# A minibinder for a Halobacillus nucleotidyltransferase

The target is a nucleotidyltransferase family protein from Halobacillus.

Target sequence: MTNLENELIEIIQAHPYIQQLFDATDHYIDDYYTGAGVITQTVWNKLYDFDFTYGINDAGIIYFNSLEQPSRELERIKETKIRKALPHFPFEIDLTNEALVHHWYEQKFNKKIAAYRSAEEAIETWPTTASAIGVKRVDGEYKIYAPFGLQDLFKGIVRPNKALVPEHVYKSKAVKWKTRWPGLTVLEWSV

Starting binder sequence: GYEEMTKDELFDALVDTLEEAEANGSATPEQAATIAALLAAIAVKSEEVGDGVNRYASSFYEN

Every verdict on binding comes from a predicted score for the interface, and the structures too are computed rather than measured.

## The C-terminal helix and its flanking loops

What happens if the binder takes two substitutions, N to L at loop position 54 and E to T at position 62 in helix 3? Predicted binding is reduced, and the starting design remains the parent sequence. The binder's N54 has no lasting contact, but its E62 forms a salt bridge with target K108, which neutral threonine cannot do. That loss is a plausible cause, though the variant cannot be placed reliably on the target and neither substitution is tested alone.

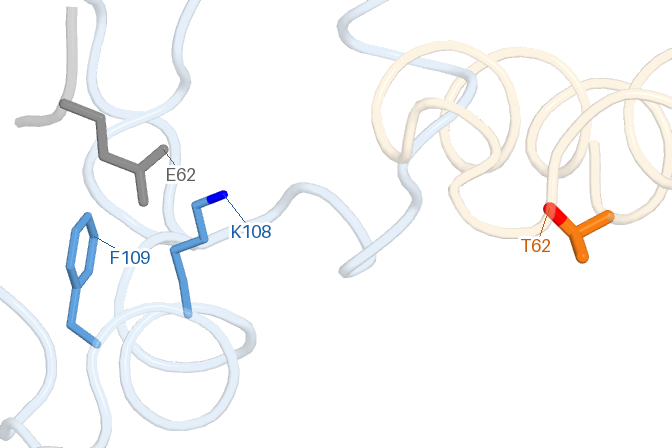
E to T at binder position 62, overlaid on the parent's pose near target K108 and F109, with the old side chain gray, the new one orange and target residues blue. Here and below, any dashes link polar atoms that lie close in one sampled model; the text counts only contacts that most of the models share.

How does F to Y at position 60, also in helix 3, compare? Predicted binding is essentially unchanged, and phenylalanine stays. The binder's F60 rests against target A36, G60, I62 and W126. Tyrosine instead lies against target T96, V101 and W104 and hydrogen bonds to E98, apparently an even trade.

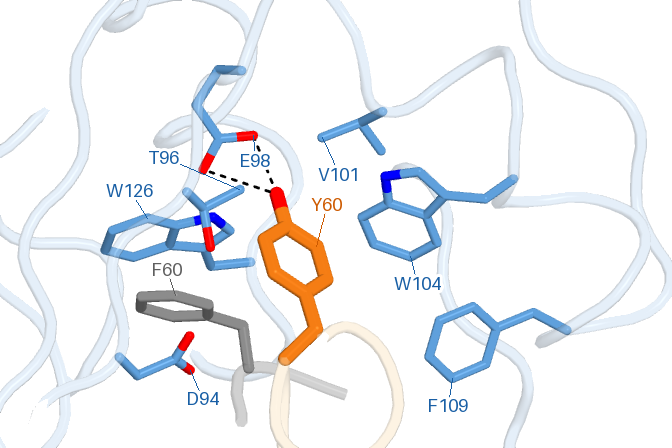
F to Y at binder position 60, with target residues including T96, E98, W104 and W126.

What about S to K at position 58, in the same helix? The variant is a better predicted binder and becomes the parent sequence. Serine has no regular partner, whereas the binder's K58 makes a backbone hydrogen bond to target D94. Binder E62 and N63 also gain hydrogen bonds, to target K176 and D58 respectively. Lysine may help by settling the segment into place, and its positive charge should suit the nearby aspartates.

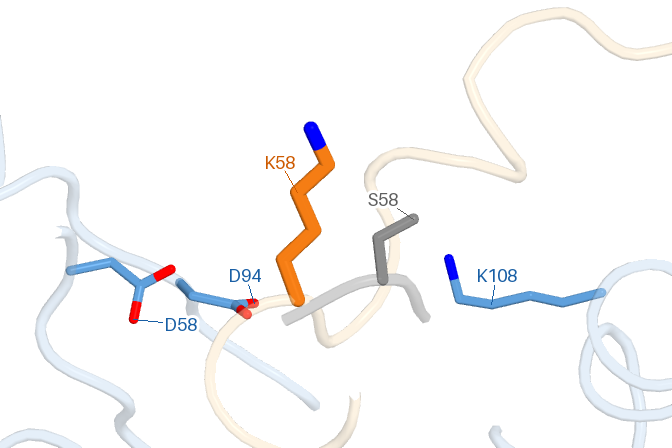
S to K at binder position 58, beside target D58, D94 and K108.

With that lysine present, what does F to Y at position 60 do? This time predicted binding is reduced. Tyrosine again leaves the patch around target W126 to hydrogen bond with E98, and the backbone bond from binder K58 to target D94 disappears. The same substitution may cost more here because this parent has that bond to lose.

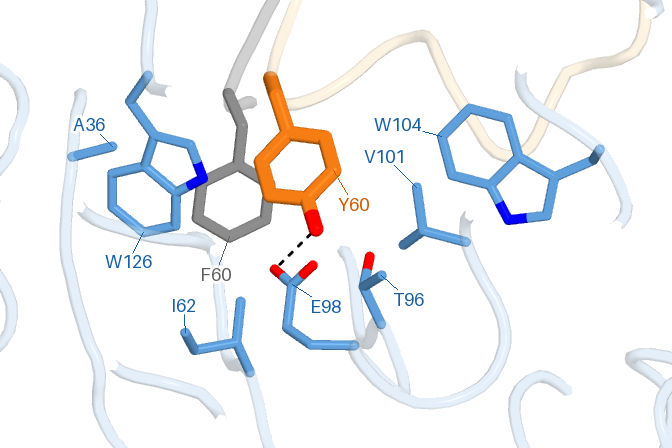
F to Y at binder position 60, among target A36, I62, E98, W104 and W126.

Does N to Q at position 63, the binder's last residue, make a difference? It gives a poorer predicted binder. Both residues make a backbone hydrogen bond to target K173, but asparagine also hydrogen bonds to target D58, while glutamine only lies against N57 and D58. The bond from binder K58 to target D94 is lost too. The extra methylene probably carries the amide out of position.

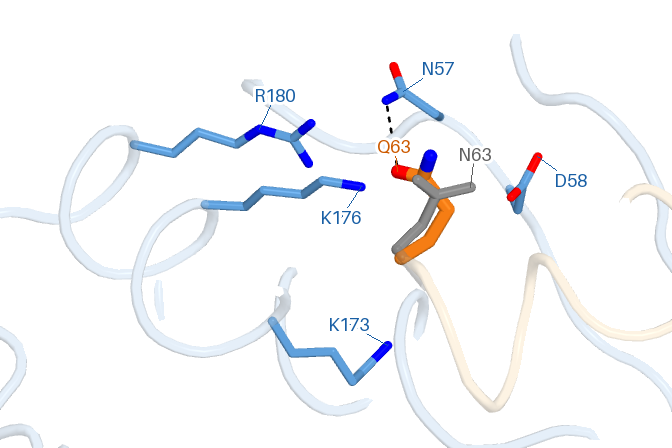
N to Q at binder position 63, near target N57, D58 and K173.

## Across the three helices

Turning to helix 1, what follows from V to E at position 15? Predicted binding is greatly reduced. The binder's V15 nestles among target I77, T80, K81 and K84, and the glutamate variant has no dependable pose. Two lysines might seem to invite an acid, but valine probably meets their hydrocarbon stems, where a charge would be costly to bury.

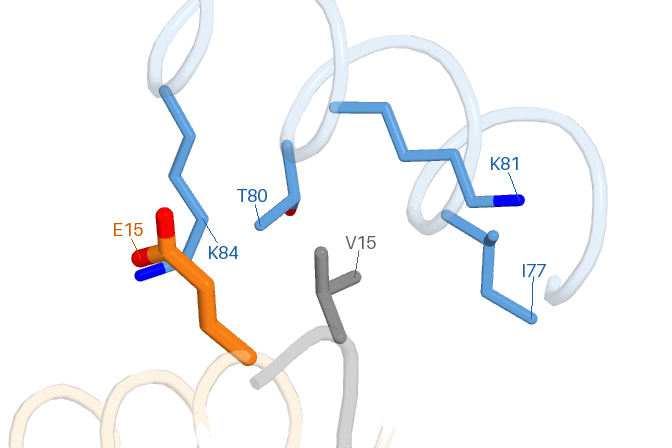
V to E at binder position 15, overlaid on the parent's pose with target I77, T80, K81 and K84.

Back in helix 3, how does S to K at position 59 fare? It is inferior by the score. The binder's S59 fits against target D58 and D94, with a backbone hydrogen bond to the latter. Lysine only grazes target I62, D94, T96 and E98, and the binder shifts. New salt bridges form elsewhere, but they do not appear to make up for the close fit of a small residue.

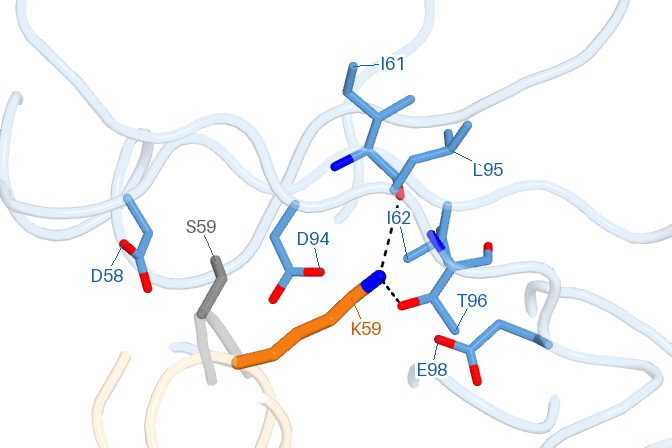
S to K at binder position 59, with target residues including D58, D94 and E98.

Suppose helix 1 takes E to Y at position 19 together with E to Q at position 22: what then? The result is a far poorer predicted binder, with no trustworthy placement on the target. In the parent, binder E19 just brushes target K81, and binder E22 forms a salt bridge with it. Removing both negative charges may weaken the attraction to this basic surface, but the trial cannot divide the blame.

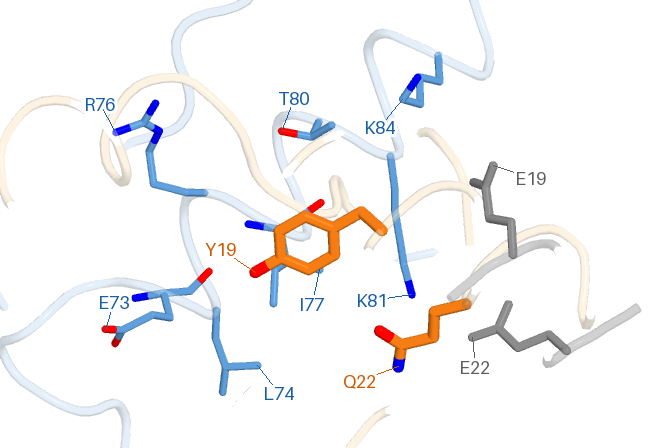
E to Y at binder position 19 and E to Q at position 22, overlaid on the parent's pose near target I77, K81 and K84.

What of L to R at position 39 in helix 2, combined with F to V at position 60 in helix 3? Predicted binding is improved, and both substitutions enter the parent sequence. Leucine has no consistent contact, while the binder's R39 reaches target E73 and forms a salt bridge. The smaller V60 gives up target A36, G60 and I62, keeps W126 and gains a backbone hydrogen bond to K173. The new charge pair, the reseated helix or both could be responsible.

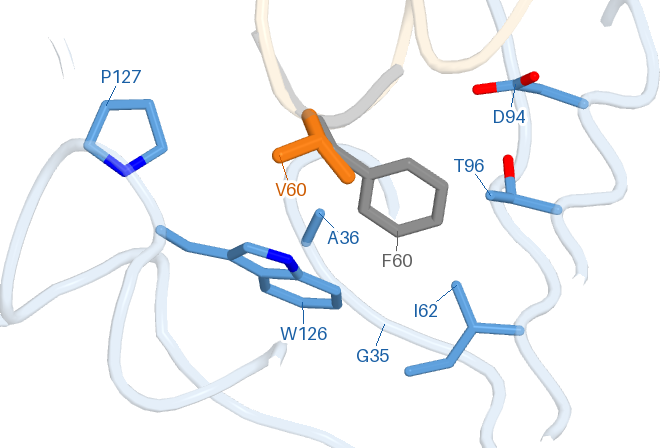
F to V at binder position 60, with target residues including A36, I62 and W126.

## The middle of helix 1

What does E to Y at position 19 do on its own? The variant is far inferior by the score. The binder's E19 has only a glancing contact with target K81, and tyrosine finds no stable partner. A few contacts rearrange elsewhere, but they do not explain so large an effect. Longer-range attraction between glutamate and the target's lysines is one possibility.

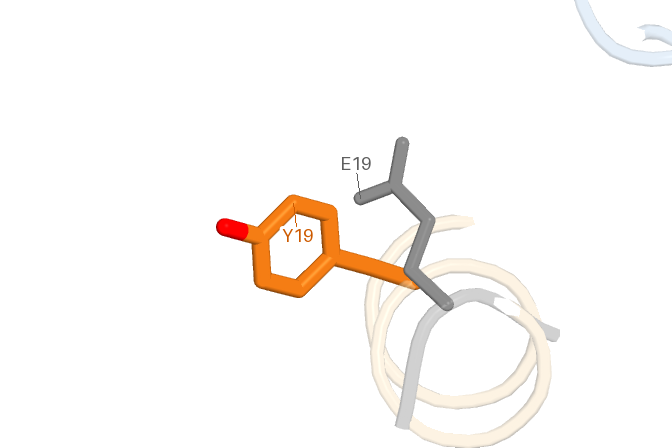
E to Y at binder position 19, with the parent overlaid on the variant's pose and no target residue near enough to draw.

And L to Y at position 14? Predicted binding is sharply reduced. The binder's L14 makes a hydrophobic contact with target I77, whereas the tyrosine variant cannot be positioned with confidence. A bulky ring with a polar tip may fit poorly where two aliphatic side chains meet.

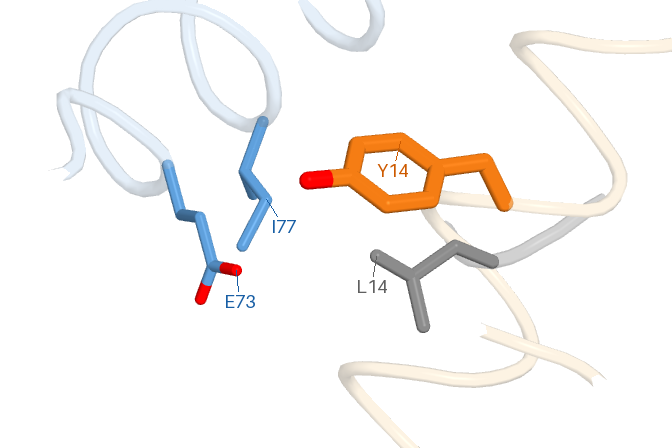
L to Y at binder position 14, beside target E73 and I77.

How does a flexible side chain compare, with L to K at position 14? This too is a far poorer predicted binder, so leucine stays. Lysine does not hold the contact with target I77, and the binder moves, separating its F11, D12 and V15 from target R76, R83 and I77 respectively. Together, the two trials suggest that both the shape and the nonpolar character of leucine help seat helix 1.

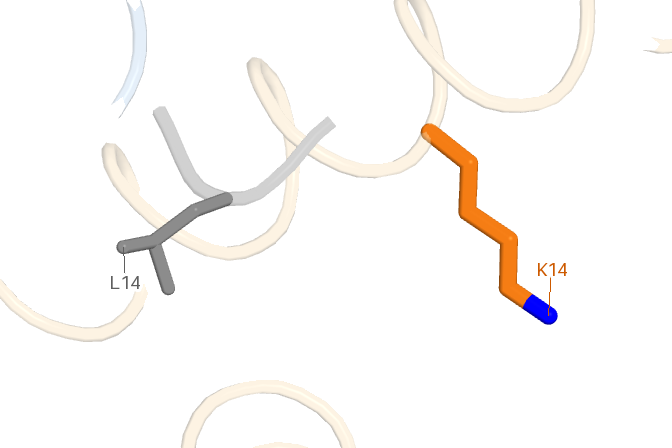
L to K at binder position 14, with the parent overlaid on the variant's pose and no target residue within drawing range.

## The loop before helix 3

What is the effect of removing a side chain, with Y to G at loop position 56? Predicted binding is about the same, and the parent sequence keeps tyrosine. The binder's Y56 lies against target R72 and R76 and makes a backbone hydrogen bond to K108. Glycine merely skims target R72, W104 and K108. The ring therefore seems to contribute less than its contacts would suggest.

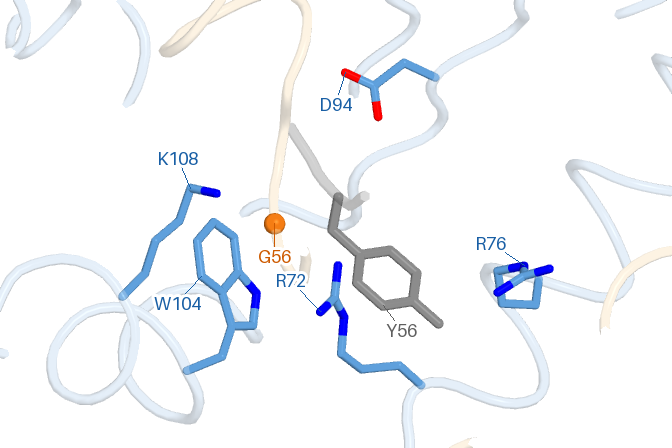
Y to G at binder position 56, near target R72, R76, W104 and K108.

## Helix 1 against the target's basic helix

How does D to Y at position 16 turn out? Predicted binding is reduced. The binder's D16 forms a salt bridge with target K84, which the uncharged tyrosine hardly touches. A passing contact from a ring is probably a poor exchange for a charge pair.

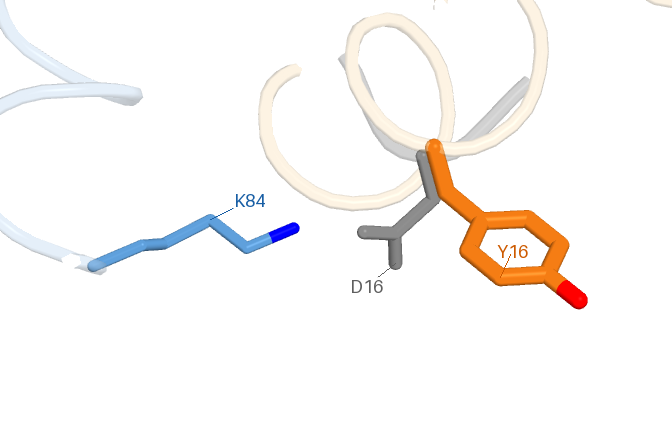
D to Y at binder position 16, with target K84.

What if the charge is kept, with D to E at position 16? This variant is also inferior by the score, and aspartate remains. Glutamate makes no persistent contact, so the bridge to target K84 is lost again. The pairing seems to depend on the length of the side chain as well as its charge.

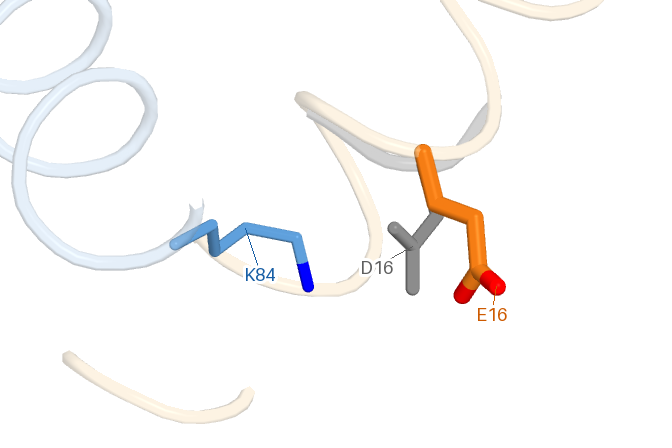
D to E at binder position 16, with target K84.

Nearer the start of the helix, where does D to N at position 8 lead? It yields a better predicted binder, which becomes the parent sequence. The binder's D8 forms a salt bridge with target R76, while the neutral N8 rests against target R83. In the binder's loop, R55 and Y56 gain hydrogen bonds to target R72 and Q107 respectively. These adjustments may outweigh the lost bridge, although the local contacts alone do not account for the gain.

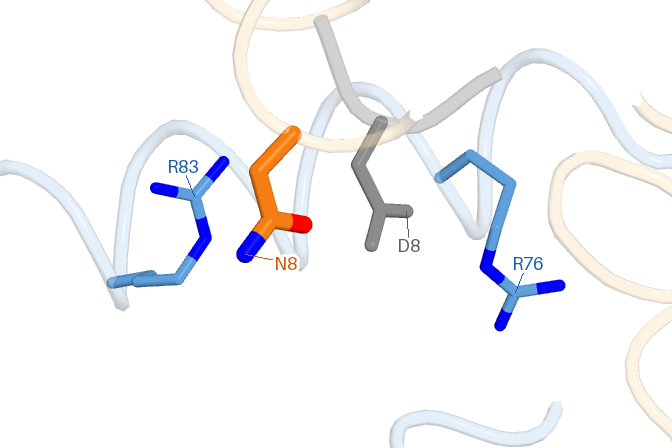
D to N at binder position 8, with target R76 and R83.

Does V to L at position 15, which adds a single carbon, matter? Predicted binding is greatly reduced. Valine touches target I77, T80 and K81, but leucine keeps none of these contacts, and binder N8 and F11 also come away from their partners. Read alongside the glutamate trial, this suggests a site that needs a side chain both nonpolar and compact.

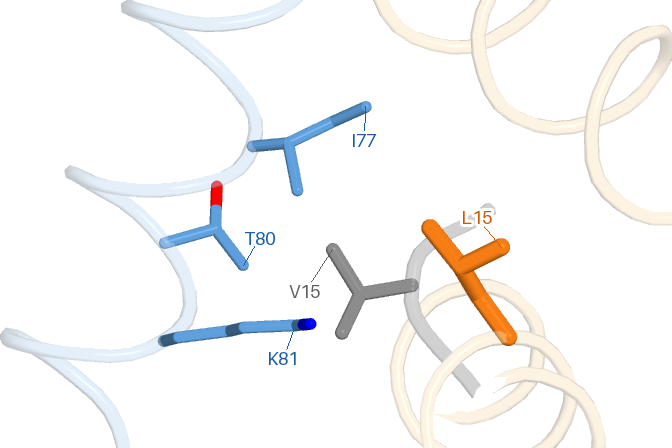
V to L at binder position 15, with target I77, T80 and K81.

What comes of adding a hydroxyl, with F to Y at position 11? The variant is superior by the score and is carried forward. Both rings lie against target R76 and T80, and no hydrogen bond to the target appears for the hydroxyl. The differences are in the binder's loop, where V53 meets target Q107, N54 makes a backbone hydrogen bond to target K108, and Y56 returns to target R72. Binder R55 loses its salt bridge with target E79 but also escapes the like charge of target R76. The benefit may therefore be indirect.

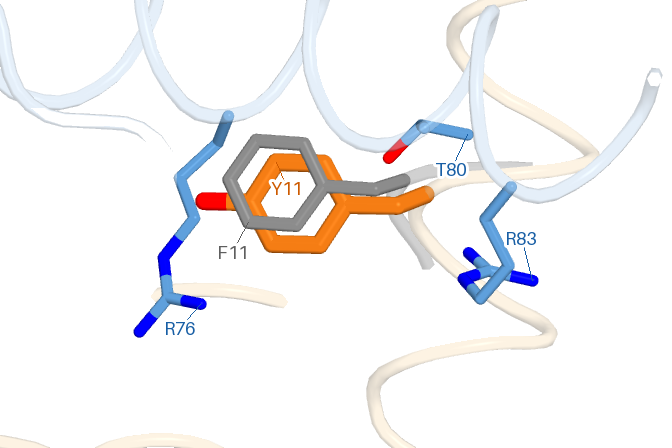
F to Y at binder position 11, with target R76, T80 and R83.

## The interface as a whole

The best design is a far better predicted binder than the start. It carries D to N at position 8, F to Y at position 11, L to R at position 39, S to K at position 58 and F to V at position 60.

Final binder sequence: GYEEMTKNELYDALVDTLEEAEANGSATPEQAATIAALRAAIAVKSEEVGDGVNRYAKSVYEN

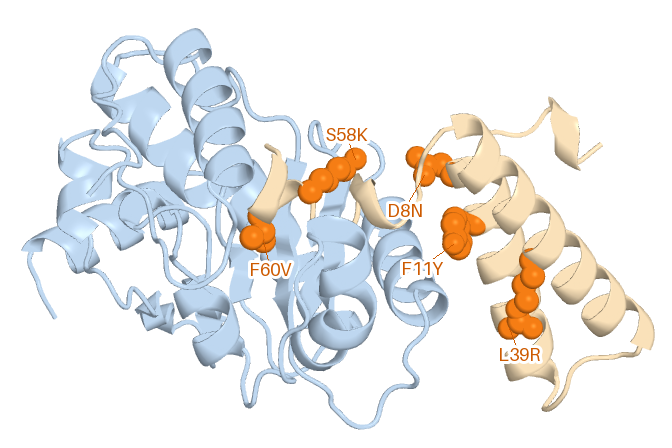
The whole final complex, with the target pale blue, the binder pale orange and the side chains that differ from the start as orange spheres.

So what does this target want from a binder? Along its helix from R76 to K84, the predictions favor a closely fitted, largely nonpolar face edged with acids. On the binder, that means tyrosine at 11, leucine at 14 and compact valine at 15, with aspartates at 12 and 16 paired to target R83 and K84. They also favor glutamate at 19, despite its slight contact, and neutral asparagine at 8.

At the binder's other end, the predictions favor a segment held largely by backbone hydrogen bonds, with lysine at 58, small serine at 59 and asparagine at 63. In the final model, binder Y61 covers target Y105, F109, V165 and V169, and binder E62 pairs with target K108, though neither is varied alone. Arginine at 39, facing target E73, and valine at 60, against target W126, are supported only as a pair, while the ring at 56 appears dispensable.

The predictions weigh most heavily against larger or charged side chains at binder positions 14 and 15 and against tyrosine at 19. They also disfavor lysine at 59, and even one extra methylene at 16 or 63.